# Substitutions in a minibinder against a tafazzin family protein

The target is a tafazzin family protein from Spirurina.

Target sequence: MSITDEFKFAWPFPKNPNLLNKFLTNFALASAFVFSKLVFAPGVNRINAVNKGTLLDAIKDRTRPLLTVANHRSVCDDPLFWAIFSFREFFSNICNYRYIMAAHDICFKTPLHTWMFSHGRGVPIIRGAGIYQKGVDFCIEKLNENRWVHVFPEGRVTSEPIRIKWGIARMVMECVNPPRILPIWIHRMTDVWPASKPYYPHFGKVLALLILLS

Starting binder sequence: DEIVEEFVDKYEERVNKIKDLSGKERKYAKKFREILRDLMRVLVEESKMEGASDEEIRKELREEFGL

Modelled complex:
Amino acid sequence: MSITDEFKFAWPFPKNPNLLNKFLTNFALASAFVFSKLVFAPGVNRINAVNKGTLLDAIKDRTRPLLTVANHRSVCDDPLFWAIFSFREFFSNICNYRYIMAAHDICFKTPLHTWMFSHGRGVPIIRGAGIYQKGVDFCIEKLNENRWVHVFPEGRVTSEPIRIKWGIARMVMECVNPPRILPIWIHRMTDVWPASKPYYPHFGKVLALLILLS
Amino acid sequence: DEIVEEFVDKYEERVNKIKDLSGKERKYAKKFREILRDLMRVLVEESKMEGASDEEIRKELREEFGL
């Protein structure tokens, strides 16, 4: 499959989600949250958040779009950092939880992967296809609905990764209402879940998350 | 912050080396510069609070942003 081709499977997000689709999405998000709470359960690992209230306030504010921008050091940074939220905080805001840009060639390999990641609100992105692609258009659409989009600005190669980072700028500049941009810095996630094989969680580690006031 | 601006300048130098930039791409690059500046401020601020030296901070910025 050439990198210049569009997706070879049906776009996974329906225009008008029915009640079953909404339920499956909430189930997928809730499952990811519970998994994250298990990884950071007492005695397993710790997670510390600075300015968590800022993120919660931004998530609750449906009068403007939210764009969170974070470094990406581990294969599971999102959803693992969701463990900063209490059960009440998460479930009170579950319908507002984020869409996240996800690599097509990693996250959307099979119908099962497509099902899992789409209900987890993962948006397929073809790396190397530039900033004018359906995944970026979709994120702009969701931002124009005052929803939350989560992105990682890091890349794998020099010149090509810098262009995909401009997709973030495109989202900010082309929204009808300017989004709230909230930088997030994730420290030491690779201690909890390594970026390389073998991929399994470690114990007794401390993760720090710093949310910039904007 | 002098360190943040040092690395923002490195980003601009890399952008200036890219040939065949459209006018829209130049606007996107300028907007990303501001986003990048904000991200770098967070890293520098956190690192200073942990007692990191300026050189440790520069090393972290080079590694995190490829600059």

All structures and binding outcomes here are computed predictions, and none has been checked by experiment.

## Contacts along the binder's helices

Round 1. Binder Lys19, in a loop, only grazes target Arg163, while Lys31, in helix 2, rests against target Ala169, Val172 and Met173. What does Lys19Gln + Lys31Met do?

Prediction: Predicted affinity holds steady, and the starting design remains the parent, the best design so far. Both new residues keep the old contacts. Position 31 probably packs through its long nonpolar stem, which lysine and methionine share.

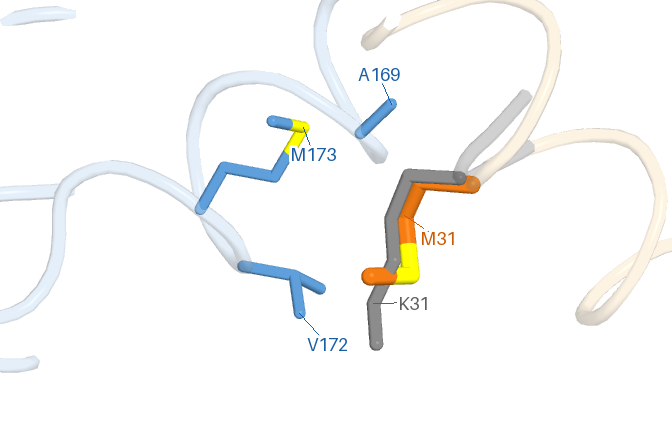
Lys31Met beside target Ala169, Val172 and Met173, with the old side chain gray, the new one orange and target residues blue. In every panel, a dashed line is a polar contact in that particular model; the description keeps to bonds found in a majority of the models.

Round 2. Tyr11, in the binder's helix 1, lies against target Ile162 and hydrogen-bonds to Trp166. Binder Glu25 also touches Trp166 and forms a salt bridge with target Arg163. How does Tyr11Phe + Glu25Ser fare?

Prediction: The pair is predicted to impair binding and is dropped. The variant cannot be placed reliably on the target. Losing either the hydroxyl at 11 or the charge at 25 could be responsible.

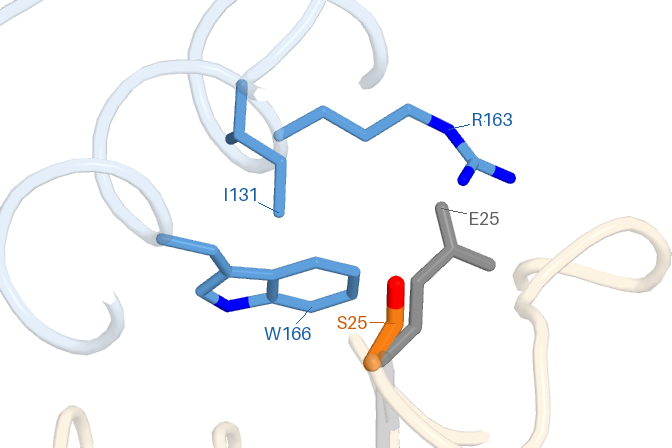
Glu25Ser laid onto the parent's pose, with target Ile131, Arg163 and Trp166.

Round 3. Binder Ser47, in helix 2, has no lasting contact with the target. What follows from Ser47Ala?

Prediction: Predicted binding is essentially unchanged, so the parent stays. Alanine makes no lasting contact either.

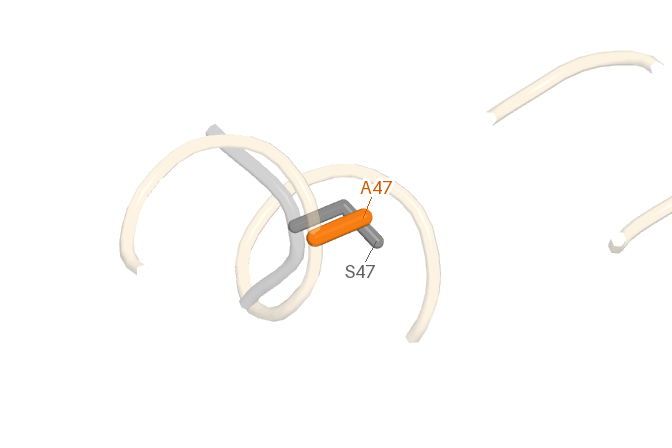
Ser47Ala, with no target residue near enough to draw.

Round 4. Binder Phe32 sits against target Pro153, Lys165, Trp166 and Ile168. Glu64, in helix 3, touches target Trp185 and forms a salt bridge with Arg73. What is the effect of Phe32Tyr + Glu64Phe?

Prediction: This is predicted to boost binding, and the variant becomes the parent. The binder repositions, with Tyr32 retaining target Lys165 and Ile168, and Phe64 meeting Val69, Ala70, Asn71, Pro153 and Trp185. Covering that largely nonpolar patch may outweigh the lost salt bridge, though neither substitution is tested alone.

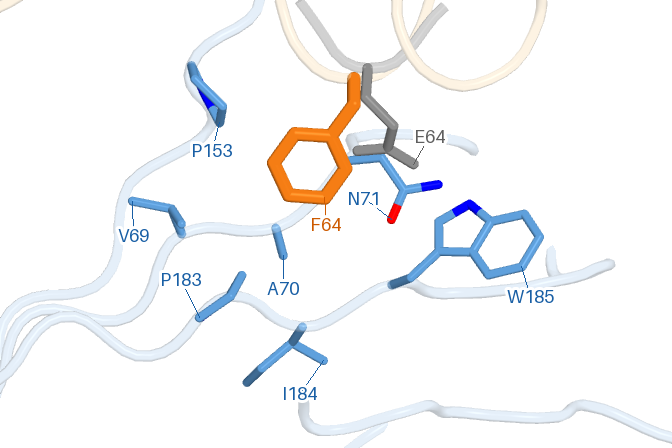
Glu64Phe near target Val69, Ala70, Asn71, Pro153 and Trp185, with the old binder laid onto the new pose.

## Around target Trp166

Round 5. Binder Tyr28 nestles among target Ile131, Tyr132, Trp166, Ala169, Arg170 and Met173, hydrogen-bonding to Tyr132 and Glu174. Its neighbor Ala29 touches target Trp166. What happens with Tyr28Lys + Ala29Thr?

Prediction: Predicted affinity falls sharply, and the pair is discarded. No dependable binding arrangement emerges. Lysine probably cannot replace the broad ring and its hydroxyl, and branched threonine may crowd the tryptophan.

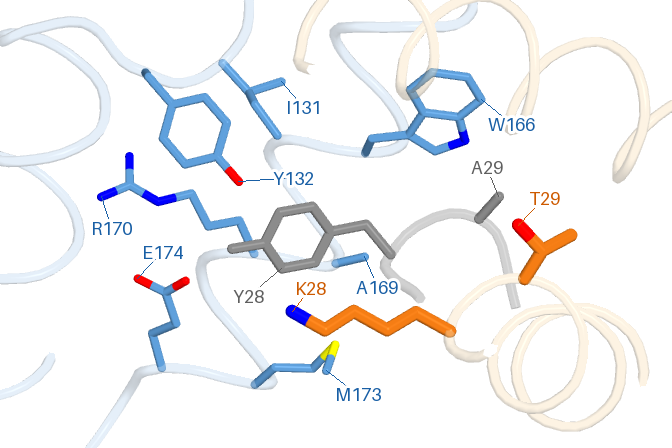
Tyr28Lys + Ala29Thr laid onto the parent's pose, with target residues including Tyr132, Trp166 and Glu174.

Round 6. In the binder's helix 2, Lys24 brushes target Tyr132 and Ile35 leans on target Val172. Does Lys24Arg + Ile35Leu change anything?

Prediction: Predicted affinity stays about level, and the parent is kept. Arg24 lies more fully against Tyr132, while Leu35 keeps Val172. Both substitutions preserve the original chemistry, which may explain the tolerance.

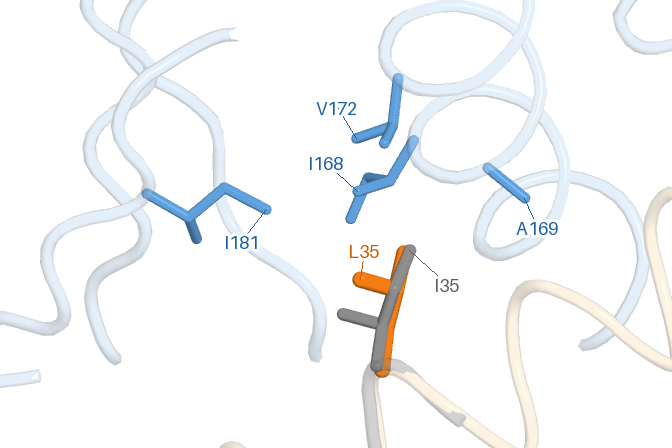
Ile35Leu beside target Ile168, Ala169, Val172 and Ile181.

Round 7. Binder Tyr11 still contacts target Ile162 and Trp166, and Lys24 still skims target Tyr132. What about Tyr11Leu + Lys24Arg?

Prediction: This combination is predicted to diminish binding severely and is set aside. Its placement on the target is uncertain. Arg24 was tolerated in round 6, so suspicion falls on Leu11, which lacks both the ring and the hydrogen-bonding group, but it is not tested by itself.

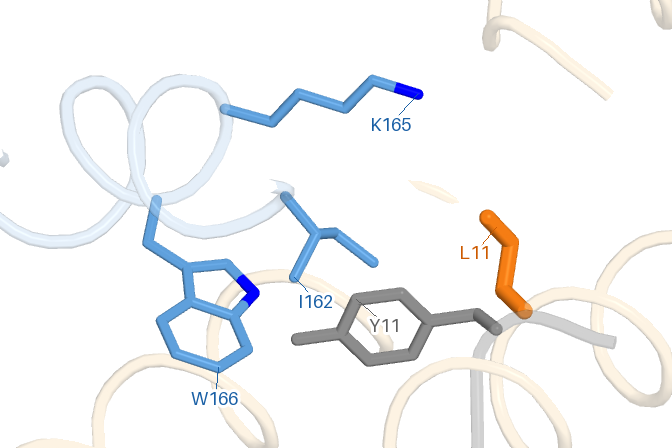
Tyr11Leu with target Ile162, Lys165 and Trp166.

Round 8. Binder Glu25 pairs with target Arg163 and rests on Trp166. What does Glu25Phe do alone?

Prediction: Predicted affinity drops steeply, so Glu25 stays. The model finds no convincing fit. A bulky, uncharged ring cannot pair with the arginine and may not have room beside the tryptophan.

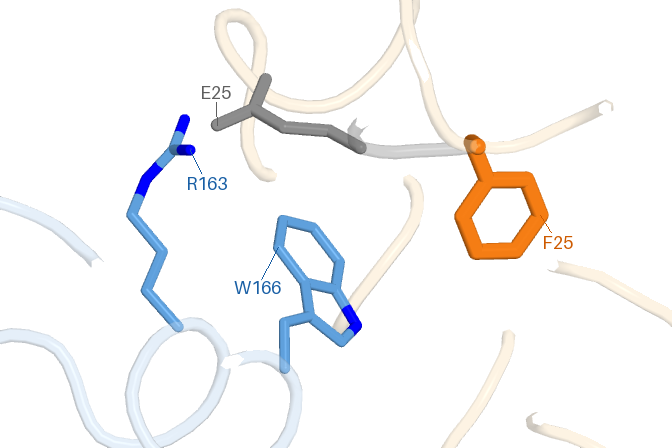
Glu25Phe laid onto the parent's pose, beside target Arg163 and Trp166.

Round 9. Binder Ala29 touches target Trp166, and Tyr32 lies against target Lys165 and Ile168. How does Ala29Tyr + Tyr32Gln turn out?

Prediction: It is predicted to impair binding greatly and is not kept. Again there is no trustworthy pose. Tyrosine may be too large for position 29, glutamine may offer too little packing surface at 32, or both.

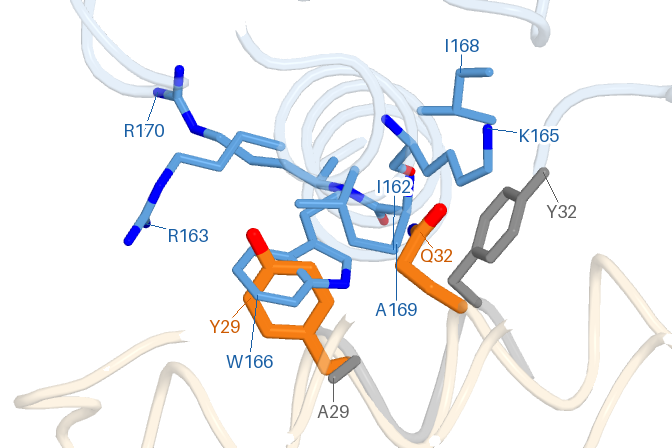
Ala29Tyr + Tyr32Gln laid onto the parent's pose, with target residues including Lys165, Trp166 and Ile168.

Round 10. Binder Glu25 retains its contacts with target Arg163 and Trp166, while Leu43, farther along helix 2, touches target Leu212. What comes of Glu25Asp + Leu43Gly?

Prediction: Predicted affinity rises, making this the new parent. Asp25 keeps Trp166 but lacks the salt bridge in this model, and Gly43 only grazes target Trp185. The pose moves, bringing binder Lys31 onto target Val172, Tyr32 onto Trp166 and Ile35 onto Val69. Smaller side chains may let the helix settle differently, but their own contacts do not explain the gain.

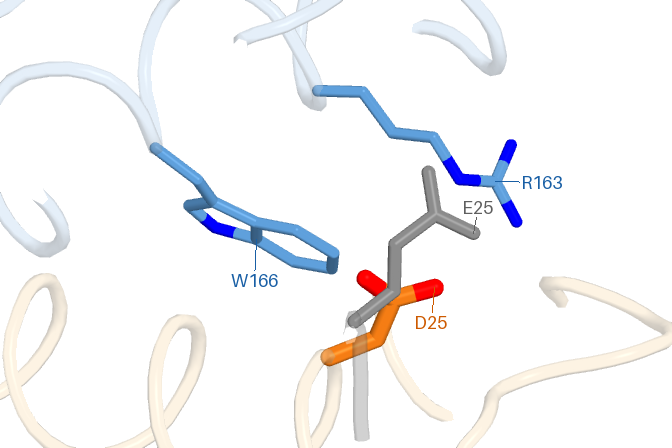
Glu25Asp beside target Arg163 and Trp166.

## Around target Pro153 and Trp185

Round 11. Binder Leu39, in helix 2, fits against target Ala70, Pro153, Pro183 and Trp185. What is the result of Leu39Met?

Prediction: The substitution is predicted to diminish binding, and leucine stays. Methionine adds target Val69 and Asn71, yet binder Glu60 loses its salt bridge to target Arg73 and Phe64 leaves target Gly155. The longer side chain may disturb helix 3, so extra contacts need not help.

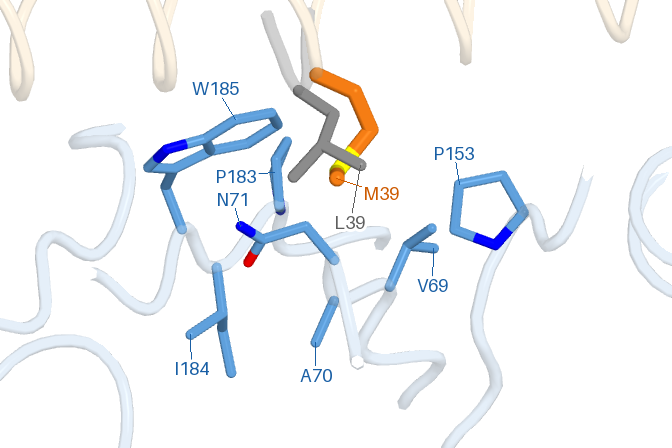
Leu39Met among target residues including Val69, Asn71, Pro153 and Trp185.

Round 12. Binder Asp38 lightly touches target Pro183 and Leu212, and Glu46 rests on target His187 and Leu210. What does Asp38Arg + Glu46Gln bring?

Prediction: Predicted binding hardly moves, and the parent stands. Arg38 hydrogen-bonds to target Ser214 and the Ile181 backbone, and Gln46 to the backbones of target Ala208 and Leu210. These bonds may merely replace ones to water.

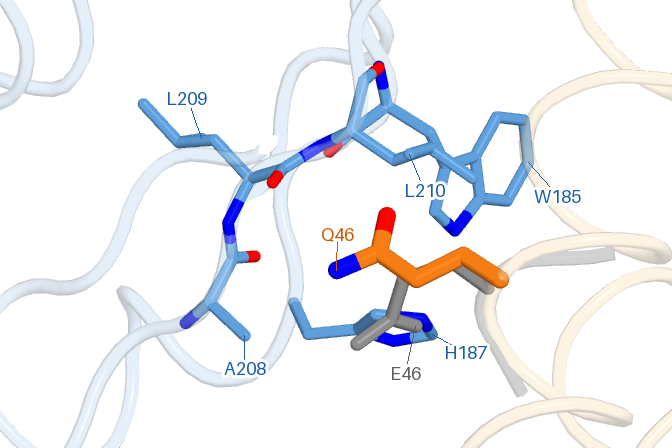
Glu46Gln near target Trp185, His187, Ala208, Leu209 and Leu210.

Round 13. Binder Glu2, in helix 1, makes no persistent target contact, while Leu39 sits by target Pro153 and Trp185. How does Glu2Pro + Leu39Met compare?

Prediction: Predicted affinity falls, and neither substitution is retained. Pro2 stays clear of the target, Met39 repeats its round 11 contacts, and binder Phe64 again loses target Gly155. Methionine is the likely cause, given its result alone.

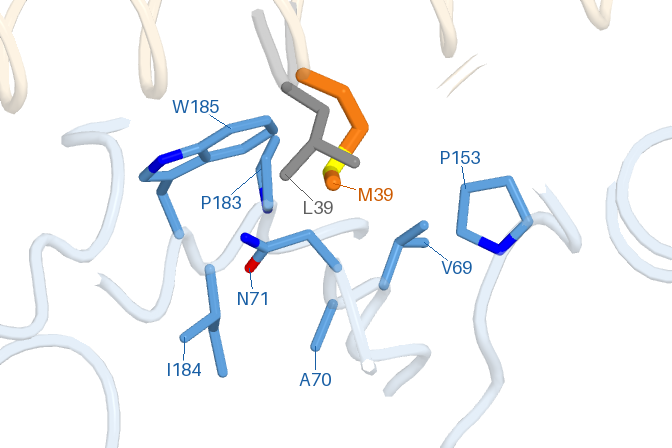
Leu39Met with target residues including Ala70, Pro153, Pro183 and Trp185.

Round 14. Binder Tyr32 now contacts target Pro153, Lys165, Trp166 and Ile168 and hydrogen-bonds to the Glu154 backbone. Glu60, in helix 3, pairs with target Arg73 and hydrogen-bonds to Trp185 and His187. What happens with Tyr32Glu + Glu60Met?

Prediction: The pair is predicted to impair binding, leaving the parent in place. Glu32 holds only Trp166, hydrogen-bonding to its backbone, and Met60 simply lies against Trp185. The lost ring at 32 and the lost polar links at 60 are both plausible causes.

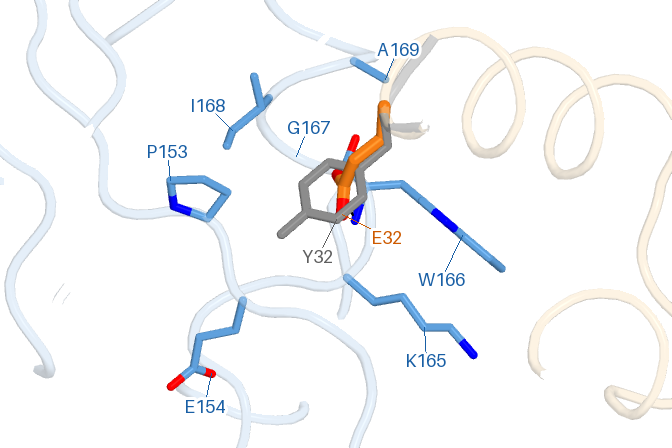
Tyr32Glu near target residues including Pro153, Glu154, Lys165 and Trp166.

Round 15. Binder Leu36 skims target Pro153, Glu154 and Gly155, and Gly43 skims target Trp185. What is the effect of Leu36Asn + Gly43Tyr?

Prediction: Predicted affinity falls a long way, and the variant is abandoned. Asn36 has no stable contact, while Tyr43 meets target Trp185 and Leu212. The binder shifts, losing the Tyr28 hydrogen bond to target Tyr132 and the Leu39 contact with target Pro153. The large ring may displace helix 2, although Asn36 could contribute.

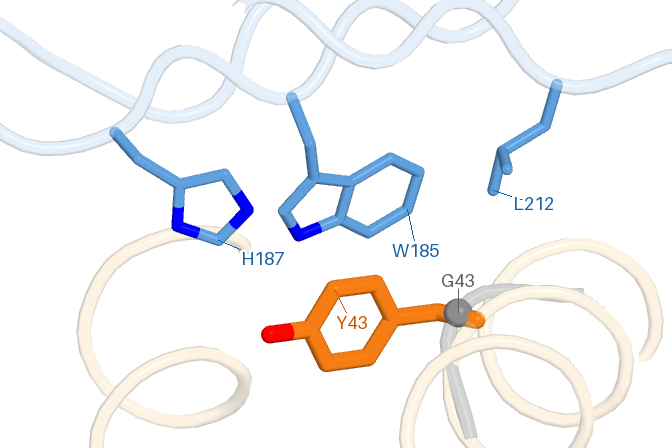
Gly43Tyr beside target Trp185, His187 and Leu212, with the old binder laid onto the new pose.

Round 16. Binder Glu46 lies against target His187 and Leu210. What does Glu46Ser do?

Prediction: It is predicted to improve binding and is carried forward. Serine touches His187 and hydrogen-bonds to it, although binder Val42 loses target Leu210 and Leu212. A short hydroxyl side chain seems to suit the histidine better than the longer glutamate or glutamine.

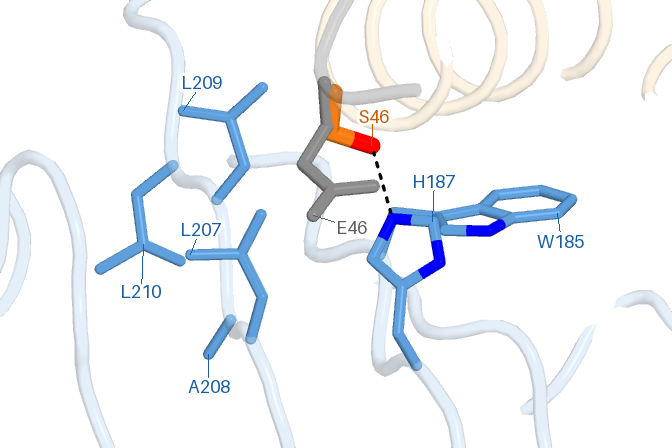
Glu46Ser with target residues including Trp185, His187 and Leu210.

## Beside target Glu174

Round 17. Binder Val8, in helix 1, has no regular target contact, and Lys24 now forms a salt bridge with target Glu174. How does Val8Leu + Lys24Arg fare?

Prediction: Predicted affinity is much the same, so the parent remains. Leu8 stays out of the interface and Arg24 preserves the salt bridge, suggesting that either positive side chain serves.

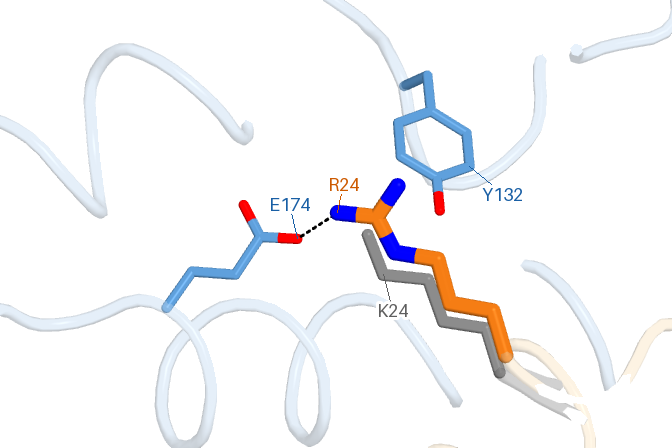
Lys24Arg beside target Tyr132 and Glu174.

## What this target wants from a binder

The best design comes from round 16 and carries Glu25Asp + Phe32Tyr + Leu43Gly + Glu46Ser + Glu64Phe. It is predicted to bind far better than the starting design, with a confidently modelled interface.

Final binder sequence: DEIVEEFVDKYEERVNKIKDLSGKDRKYAKKYREILRDLMRVGVESSKMEGASDEEIRKELREFFGL

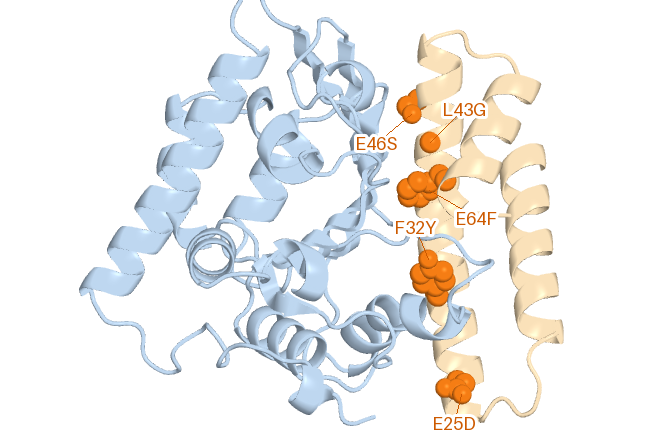
The final complex, with the target pale blue, the binder pale orange and side chains that differ from the start as orange spheres.

Around target Trp166, the predictions favor binder tyrosines at 11 and 28, which combine packing with hydrogen bonds, an aromatic ring at 32 and a small alanine at 29. Much of this evidence comes from paired substitutions. They also favor an acid at 25, where aspartate forms a salt bridge with target Arg163 in the final model, and accept lysine or arginine at 24, facing target Glu174.

Around target Trp185, the favored binder has leucine at 39, serine at 46 for target His187, and glutamate at 60. Gly43 and Phe64 each arrived in a favorable pair, with Phe64 ending up against target Asn71, His72 and Arg73.

The predictions argue against phenylalanine at 25 and methionine at 39 and, less directly, against bulk at 29 or 43 and the removal of rings at 11, 28 or 32.